# A minibinder against the strands and acidic loops of Imm1

The surface that this binder covers on Imm1, an immunity protein from *Prauserella*, is a stretch of β-strands bordered by loops. The strands present tyrosine, valine, alanine and leucine among several glutamates, while the loops add prolines, further aromatic rings and more acidic side chains.

Target sequence: MSTTLRAQPAYDVTTIPDADELLRIMDNVNRELARPPEAGVVWELYSGEDGEHVLVVGIRGDRGCLSWAEPSELQLPVNGLNVEPVEYFTWDGHQYDQDPGSEVPIETMHAAVREYVTTRQRPTCVQWVAAPP

Starting binder, 86 residues: REGRRLRARLDGSEAEVTAVEMPPPLRVYVKPPRGTFRVRVPLDRSDFAALARDAEVLSARSEDGEIVLELRPTSSRNVPVLVWLR

This is the structural model for those sequences.
């Protein structure tokens, strides 16, 4: 618990002792990162060296975004709020649009991040569906 | 471990690549115009398979202590190409 997290576009959660510290960094970046109006900020979370999945998370106003990417499948929240793709940016300035159906209430994103940091598995606090082709 | 950034040349276009030596997948950020491009990853592996999202893997080979990937983007949206090396 002696290591202070820094802003990064992606995090290995096996090195993160406290999900709330990660969420605080994300909130700080969301407030400070210059970007187009109405655009969100997005990050990738992963678990160690196996590299078989990425949990994509983001913040846009009072919404978050979530997707679960594996080599052969992308999964999205069942009742995602956005009908259209939405513009998001990484902390280091790369555009990374989020799929239709990926946005959730911000509290759902927070819960998913807390669970993922703890379990390193696809969050069960979210119902998932395969993204359309 | 922290991510490592690389740059790639894309058929007359410049692409910025964020590479992480260990998980997560290699991320390749590609801007229009889009076409086939190469990425050189500083990993000395001779036995691997490359799998990608939002791109087709046209070739993947080991060359001079690097992995050389030839990729063709398949998404019309501004998203990275994600590449897994297994």
């Amino acid at each position: 618990m002696s290591t202070t997290l820094r802003a990064q576009p992606a995090y290995d959660v096996t090195t993160i002792p406290d999900a709330d510290e990660l969420l605080r960094i994300m909130d700080n970046v969301n407030r400070e990162l210059a970007r187009p109006p109405e655009a969100g900020v997005v990050w990738e979370l992963y678990s160690g060296e196996d590299g078989e999945h990425v949990l994509v998370v983001g913040i846009r106003g009072d919404r978050g975004c979530l997707s679960w990417a594996e080599p052969s499948e992308l999964q999205l929240p069942v009742n995602g709020l956005n009908v259209e793709p939405v513009e998001y940016f990484t902390w280091d300035g790369h555009q990374y649009d989020q799929d239709p159906g990926s946005e959730v209430p911000i509290e759902t994103m927070h819960a998913a991040v807390r669970e993922y940091v703890t379990t390193r598995q696809r969050p069960t606090c979210v119902q998932w569906v395969a993204a359309p082709p | 471990r922290e991510g490592r950034r690389l740059r790639a040349r894309l058929d007359g276009s410049e692409a910025e690549v964020t590479a992480v030596e260990m998980p997560p997948p290699l991320r390749v950020y590609v801007k229009p115009p889009r076409g086939t491009f190469r990425v050189r990853v500083p990993l000395d592996r001779s036995d691997f398979a490359a799998l990608a999202r939002d791109a087709e893997v046209l070739s993947a080979r080991s060359e001079d202590g690097e992995i050389v990937l030839e990729l063709r983007p398949t998404s019309s949206r501004n998203v990275p190409v994600l590449v897994w090396l297994r």

Every structure and binding outcome described here is computed, and none is measured. Each step applies one or two edits to the template, meaning the best design so far. Edited residues always belong to the binder.

## The strand face around target Glu44 and Tyr46

Step 1 is Pro80→His, in binder strand 7, where the proline rests against target Tyr96. The modelled interface improves greatly, and this design becomes the template. His80 keeps that contact and adds hydrogen bonds to target Glu44 and Tyr96. The binder also shifts, bringing its Pro25 against target Tyr46 and its Ala49 against target Pro71. The gain plausibly comes from polar bonds that proline cannot offer, though removing a proline from a strand may help in itself.

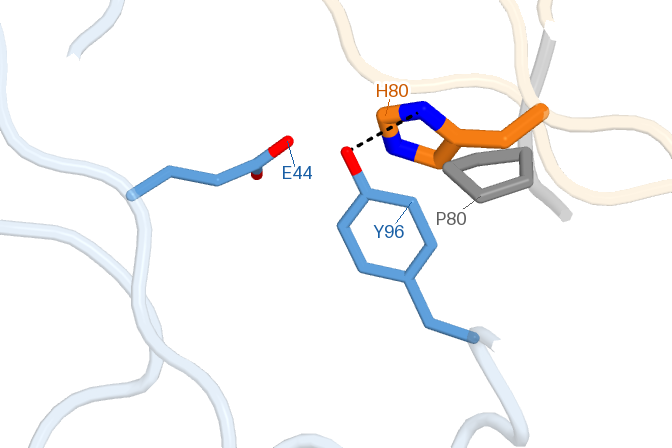
Pro80→His beside target Glu44 and Tyr96, with the old side chain gray, the new one orange and target residues blue. The close-ups each come from a single predicted structure, whose polar contacts are dashed; the text counts only contacts that most of the models share.

Step 2 makes Pro25→Phe in strand 2, replacing a proline that touches target Tyr46 and Val54. Predicted binding is essentially unchanged, so the template stays. Phenylalanine covers the same residues and binder Pro24 reaches target Tyr46, while binder Arg53 loses its hydrogen bond to target Tyr96. This nonpolar patch seems to accept either ring.

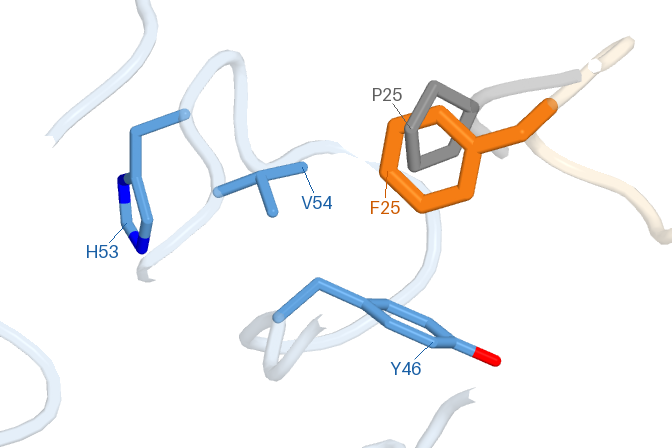
Pro25→Phe with target Tyr46, His53 and Val54.

Step 3 combines Arg27→Ser and Tyr29→Glu, both in strand 2. The arginine forms a salt bridge with target Glu44 and touches Pro9; the tyrosine lies against target Thr90 and His94. By the model, the variant is far less likely to bind. Ser27 hydrogen-bonds to target Glu44, and Glu29 retains only the His94 contact. Losing a charge pair and an aromatic surface while adding an acid near an acidic target could all contribute, and the edits cannot be separated.

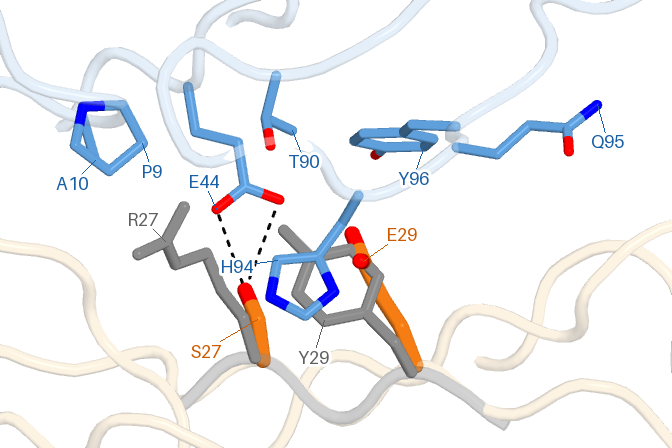
Arg27→Ser and Tyr29→Glu with target Pro9, Glu44, Thr90 and His94.

## Around target Pro71 and the loop bearing Tyr96

Step 4 pairs Leu51→Tyr in strand 4 with Asn78→Gln in a loop. The leucine contacts target Ala69, and the asparagine hydrogen-bonds to the backbone of target Gln95. The design is predicted to bind more weakly. Gln78 preserves the backbone bond, whereas Tyr51 meets target Pro71 instead of Ala69. The altered packing makes the tyrosine the likelier cause, although this pair alone cannot establish that.

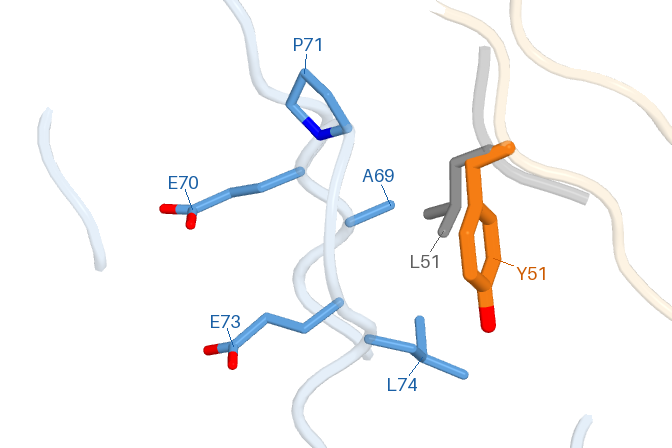
Leu51→Tyr among target Ala69, Pro71, Glu73 and Leu74.

Step 5 brings Val20→Leu in strand 1 and Arg77→Glu in a loop. The valine only grazes target His94, while the arginine lies along target Pro85 and Asp97. The modelled interface deteriorates. Leu20 finds no lasting partner, and Glu77 puts a negative charge near target Asp97. Repulsion between the acids is a reasonable explanation, with the leucine's share unknown.

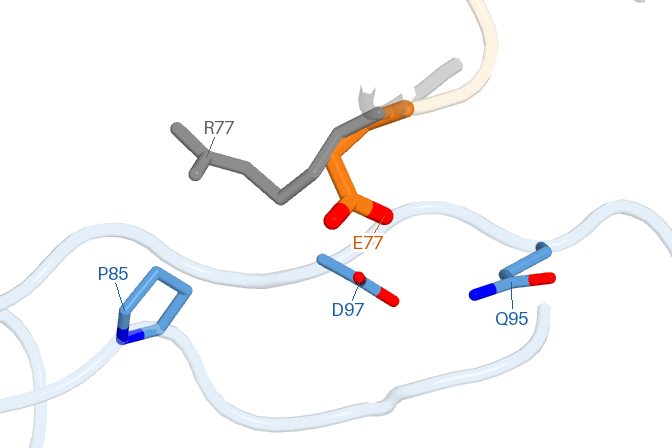
Arg77→Glu near target Pro85, Gln95 and Asp97.

Step 6 tries Val20→Trp with Leu82→Glu. Val20 has only its faint contact with target His94, and Leu82, in strand 7, sits against target Val54. This variant is much less likely to bind, by the model. No reliable binding arrangement emerges, so its contacts cannot be read. Burying a carboxylate against valine would be expected to cost a great deal, but the bulky tryptophan may also interfere.

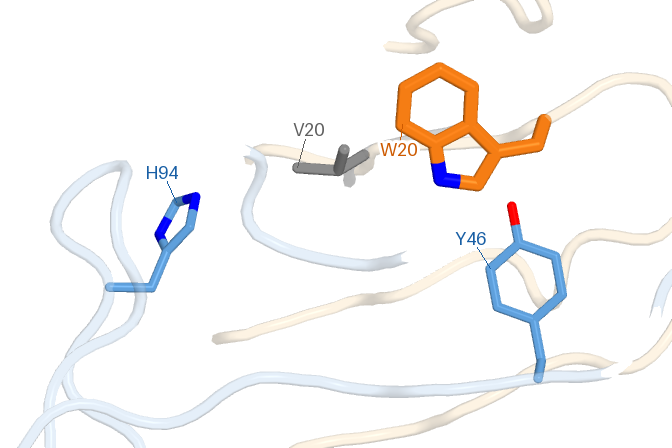
Val20→Trp near target Tyr46 and His94, with the variant superimposed on the template's pose.

Step 7 joins Phe48→Tyr to His80→Pro. The phenylalanine, in strand 4, has no persistent target contact; the histidine hydrogen-bonds to target Glu44 and Tyr96. Predicted binding weakens sharply. Tyr48 remains unengaged, and Pro80 touches target Tyr96 without the hydrogen bonds. The binder shifts and gives up packing gained in step 1. Because that step isolates the opposite edit, the returning proline is the probable cause.

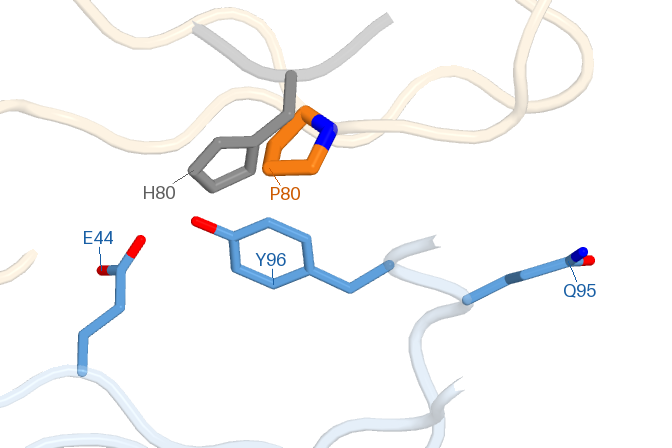
His80→Pro with target Glu44, Gln95 and Tyr96.

Step 8 makes Leu51→Ile and Arg86→Ala. The leucine touches target Ala69, and the C-terminal arginine forms a salt bridge with target Glu52. The modelled interface deteriorates severely. Ile51 contacts target Glu73 and Leu74 instead, Ala86 has no stable partner, and binder Ala49 leaves target Pro71. Both the missing charge pair and the rearranged packing may matter.

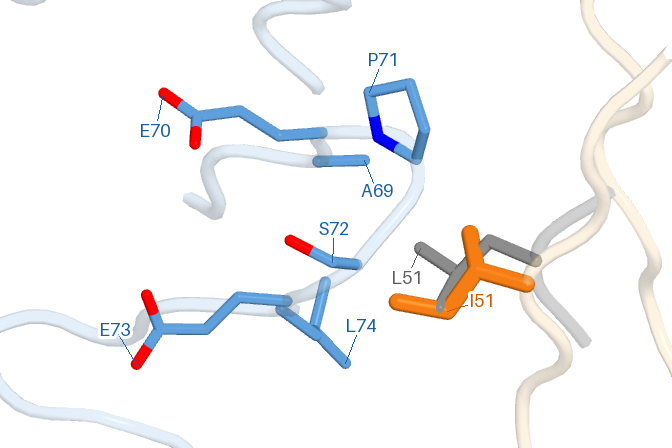
Leu51→Ile beside the target segment from Ala69 to Leu74.

Step 9 couples Leu51→Arg with Trp84→Phe. Leu51 meets target Ala69, while Trp84, in strand 7, spreads across target Glu52, His53, Ala69, Glu70 and Pro71. The variant is predicted to bind far more weakly. Arg51 moves to target Glu73 and Leu74 without forming a salt bridge, and binder Arg86 loses its bridge to target Glu52. Phe84 keeps the tryptophan's neighbors, but its smaller ring may fill the space less well. Either edit could be responsible.

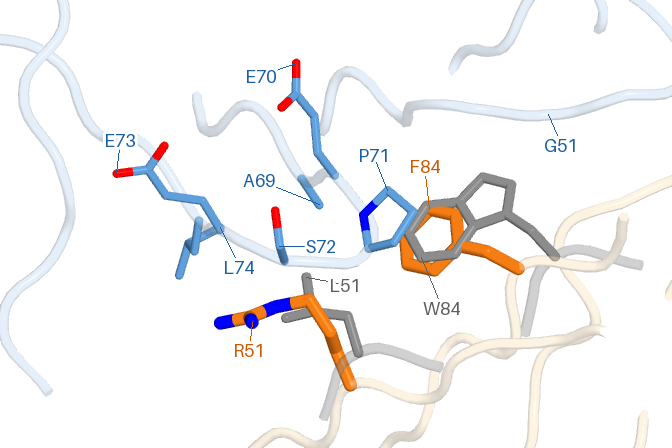
Leu51→Arg and Trp84→Phe with target Gly51 and the segment from Ala69 to Leu74.

## The target's N-terminal stretch and the strand face

Step 10 introduces Glu2→Tyr in the binder's N-terminal loop and Met22→Lys in strand 1. The glutamate pairs with target Arg6, and the methionine brushes target Ala10. The modelled interface holds about level, and the step 1 design remains the template. Tyr2 settles against target Gln8 and Pro9, while Lys22 just reaches target Glu49. New packing may offset the lost salt bridge, or neither contact may count for much.

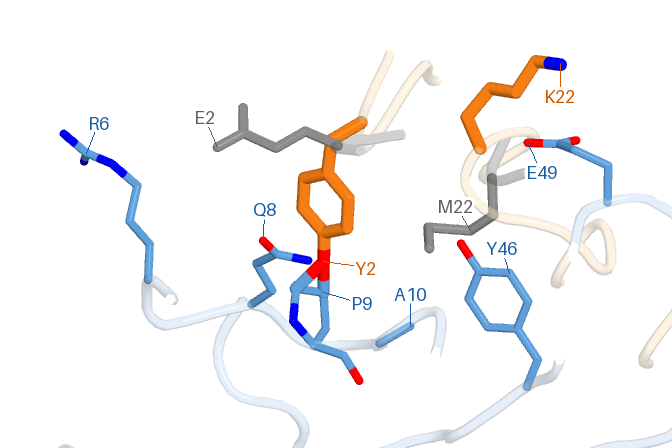
Glu2→Tyr and Met22→Lys with target Arg6, Gln8, Pro9, Ala10 and Glu49.

Step 11 applies Arg27→Lys and Arg53→Val. Arg27 bridges to target Glu44. Arg53, in strand 4, hydrogen-bonds to target Ser67 and Tyr96, lies against Leu74 and Tyr96, and pairs with Asp99. By the model, binding becomes far less likely. Lys27 keeps the Glu44 bridge and adds another to target Asp92, but Val53 retains only packing with target Tyr96, and the binder shifts. Loss of the Arg53 polar network is the more persuasive explanation, though it is not isolated.

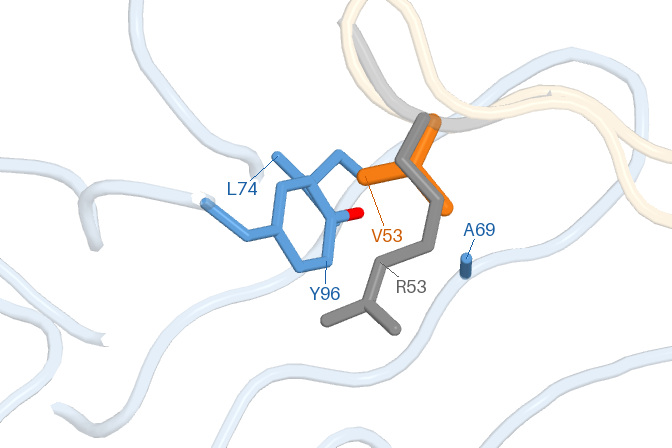
Arg53→Val near target Ala69, Leu74 and Tyr96, with the old binder superimposed on the new pose.

Step 12 combines Arg27→Asn with Leu82→Tyr, replacing the arginine at target Glu44 and Pro9 and the leucine at target Val54. Predicted binding is about the same, and neither edit is kept. Asn27 hydrogen-bonds to target Glu44. Tyr82 still covers target Val54, reaches Ala69 and hydrogen-bonds to Tyr96, which loses its bond to binder Arg53. Either the salt bridge from position 27 is dispensable or the tyrosine compensates for it.

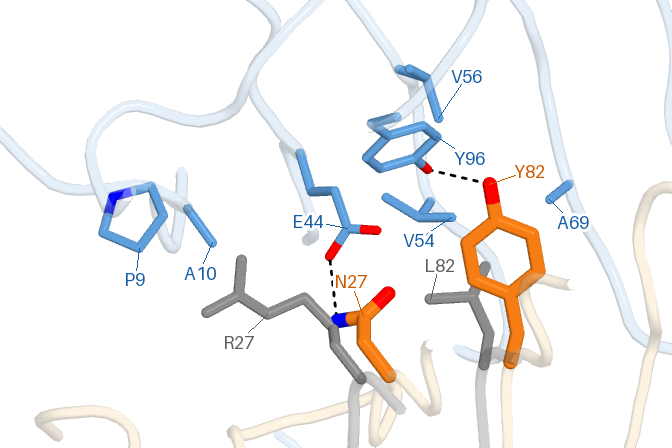
Arg27→Asn and Leu82→Tyr with target Pro9, Glu44, Val54, Ala69 and Tyr96.

Step 13 puts Met22→Lys together with Arg27→Tyr. The methionine skims target Ala10, and the arginine engages target Glu44 and Pro9. Weaker binding is predicted. Lys22 makes only glancing contacts, and Tyr27 leans on target Glu44 without a salt bridge or hydrogen bond. Since Lys22 is tolerated in step 10, albeit with a different partner edit, the missing polar interaction is the likelier cost.

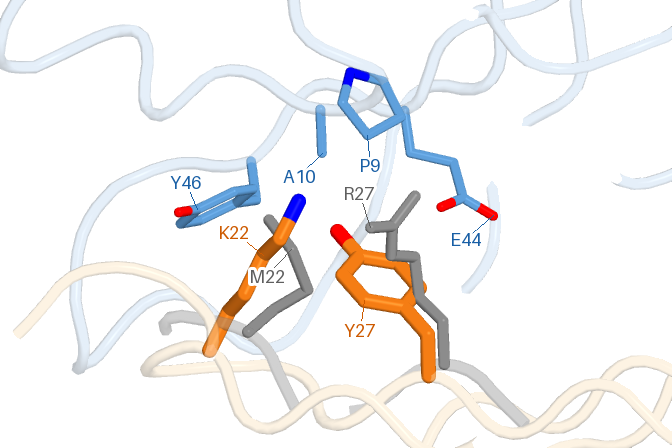
Met22→Lys and Arg27→Tyr with target Pro9, Ala10, Glu44 and Tyr46.

Step 14 makes Leu51→Tyr alone, at the contact with target Ala69. The modelled interface deteriorates. Tyr51 lies across target Pro71, Glu73 and Leu74, and this edit may suffice to explain step 4. Tyrosine, isoleucine and arginine all lose the Ala69 contact, suggesting that leucine's particular shape suits this spot.

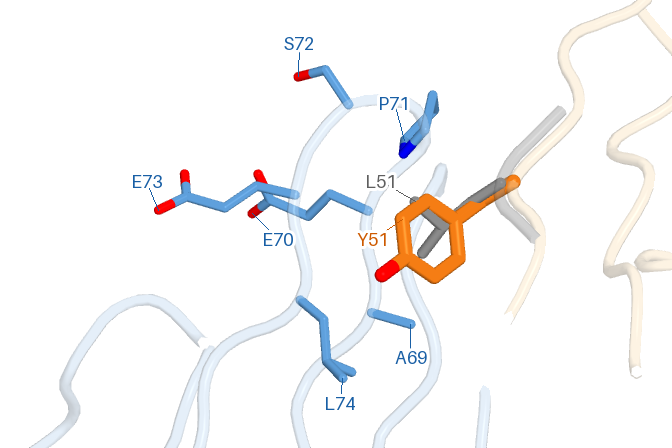
Leu51→Tyr alongside target Ala69, Pro71, Glu73 and Leu74.

## The binder's N-terminal loops and strands

Step 15 pairs Gly3→Arg with Pro25→Phe. The loop glycine has no regular target partner, and the proline contacts target Tyr46 and Val54. The design is predicted to bind more tightly, and both edits join His80 in the template. Arg3 lies against target Asp92 and forms a salt bridge with it, while Phe25 covers the same patch as the proline. Because Phe25 alone changes little in step 2, the gain probably comes from Arg3, by itself or in concert with the phenylalanine.

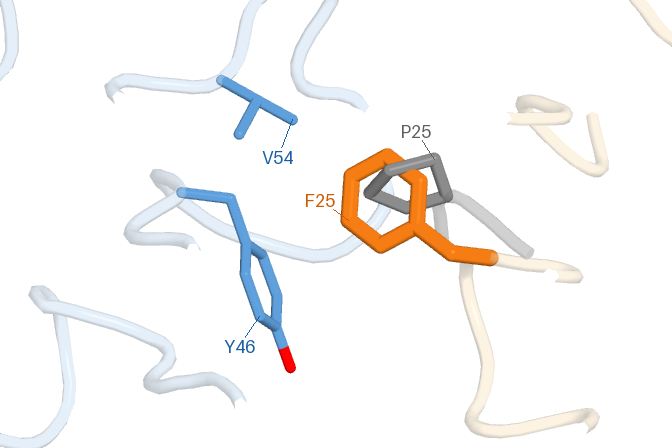
Pro25→Phe against target Tyr46 and Val54.

Step 16 makes Leu10→Ile and Met22→Glu. The leucine sits in a loop without sustained target contact, and the methionine now brushes target Pro9 and Ala10. The modelled interface improves, and both edits are kept. Ile10 remains unengaged, and Glu22 only grazes target Ala10. Binder Arg3 loses its packing against target Asp92 but keeps the salt bridge, and binder Arg53 loses its hydrogen bond to target Tyr96. These contacts do not explain the gain.

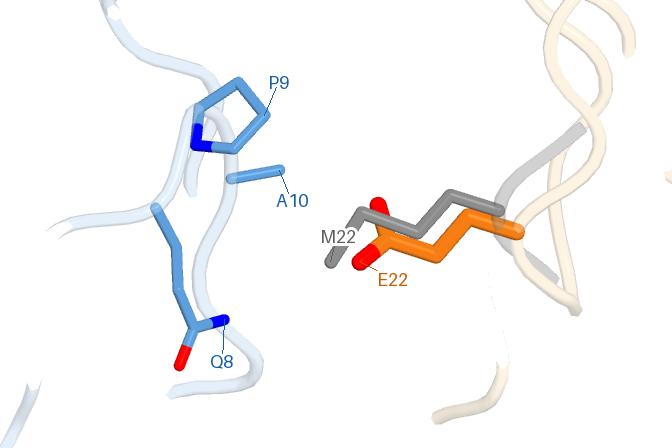
Met22→Glu near target Gln8, Pro9 and Ala10.

## The whole interface

The best design overall comes from step 16 and carries Gly3→Arg, Leu10→Ile, Met22→Glu, Pro25→Phe and Pro80→His. By the model it is far more likely to bind than the starting design, and its interface is predicted with confidence.

Final binder: RERRRLRARIDGSEAEVTAVEEPPFLRVYVKPPRGTFRVRVPLDRSDFAALARDAEVLSARSEDGEIVLELRPTSSRNVHVLVWLR

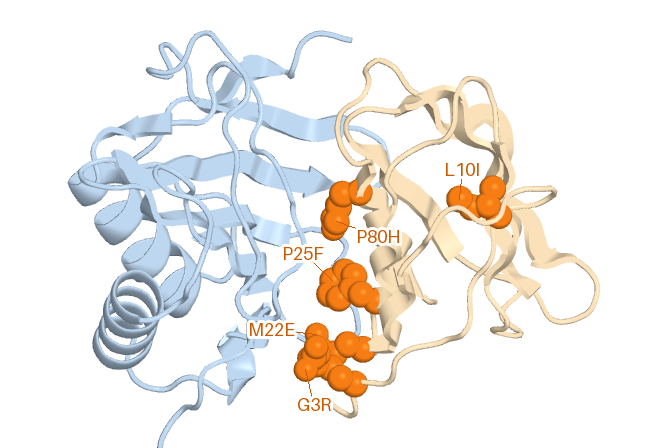
The final complex, with the target pale blue, the binder pale orange and side chains that differ from the start as orange spheres.

The predictions favor a binder that covers the target's nonpolar patches and offers polar partners to its acids. The clearest preference is histidine over proline at binder position 80, against target Tyr96. Its hydrogen bonds from step 1 are not evident in the final complex, so packing or backbone geometry may matter as much.

For packing, the predictions favor Leu51 at target Ala69, leucine or tyrosine at position 82 over target Val54, and proline or phenylalanine at position 25 against target Tyr46. They also support keeping the binder's large aromatics, Tyr29 and Trp84. For charge pairing, they favor binder arginines at positions 3, 53, 77 and 86, facing target Asp92, Asp99, Asp97 and Glu52 respectively. Position 27 appears to want a polar partner for target Glu44, with arginine retained and asparagine tolerated alongside Tyr82. Most of these preferences rest on paired edits and are correspondingly tentative.

The predictions argue against proline at binder position 80 and tyrosine at 51. Less directly, they warn against trimming Arg53 or Arg86 to small nonpolar residues, and against acids at positions 29, 77 or 82. That caution about acids is local, since the best design carries Glu22 at the fringe of the interface.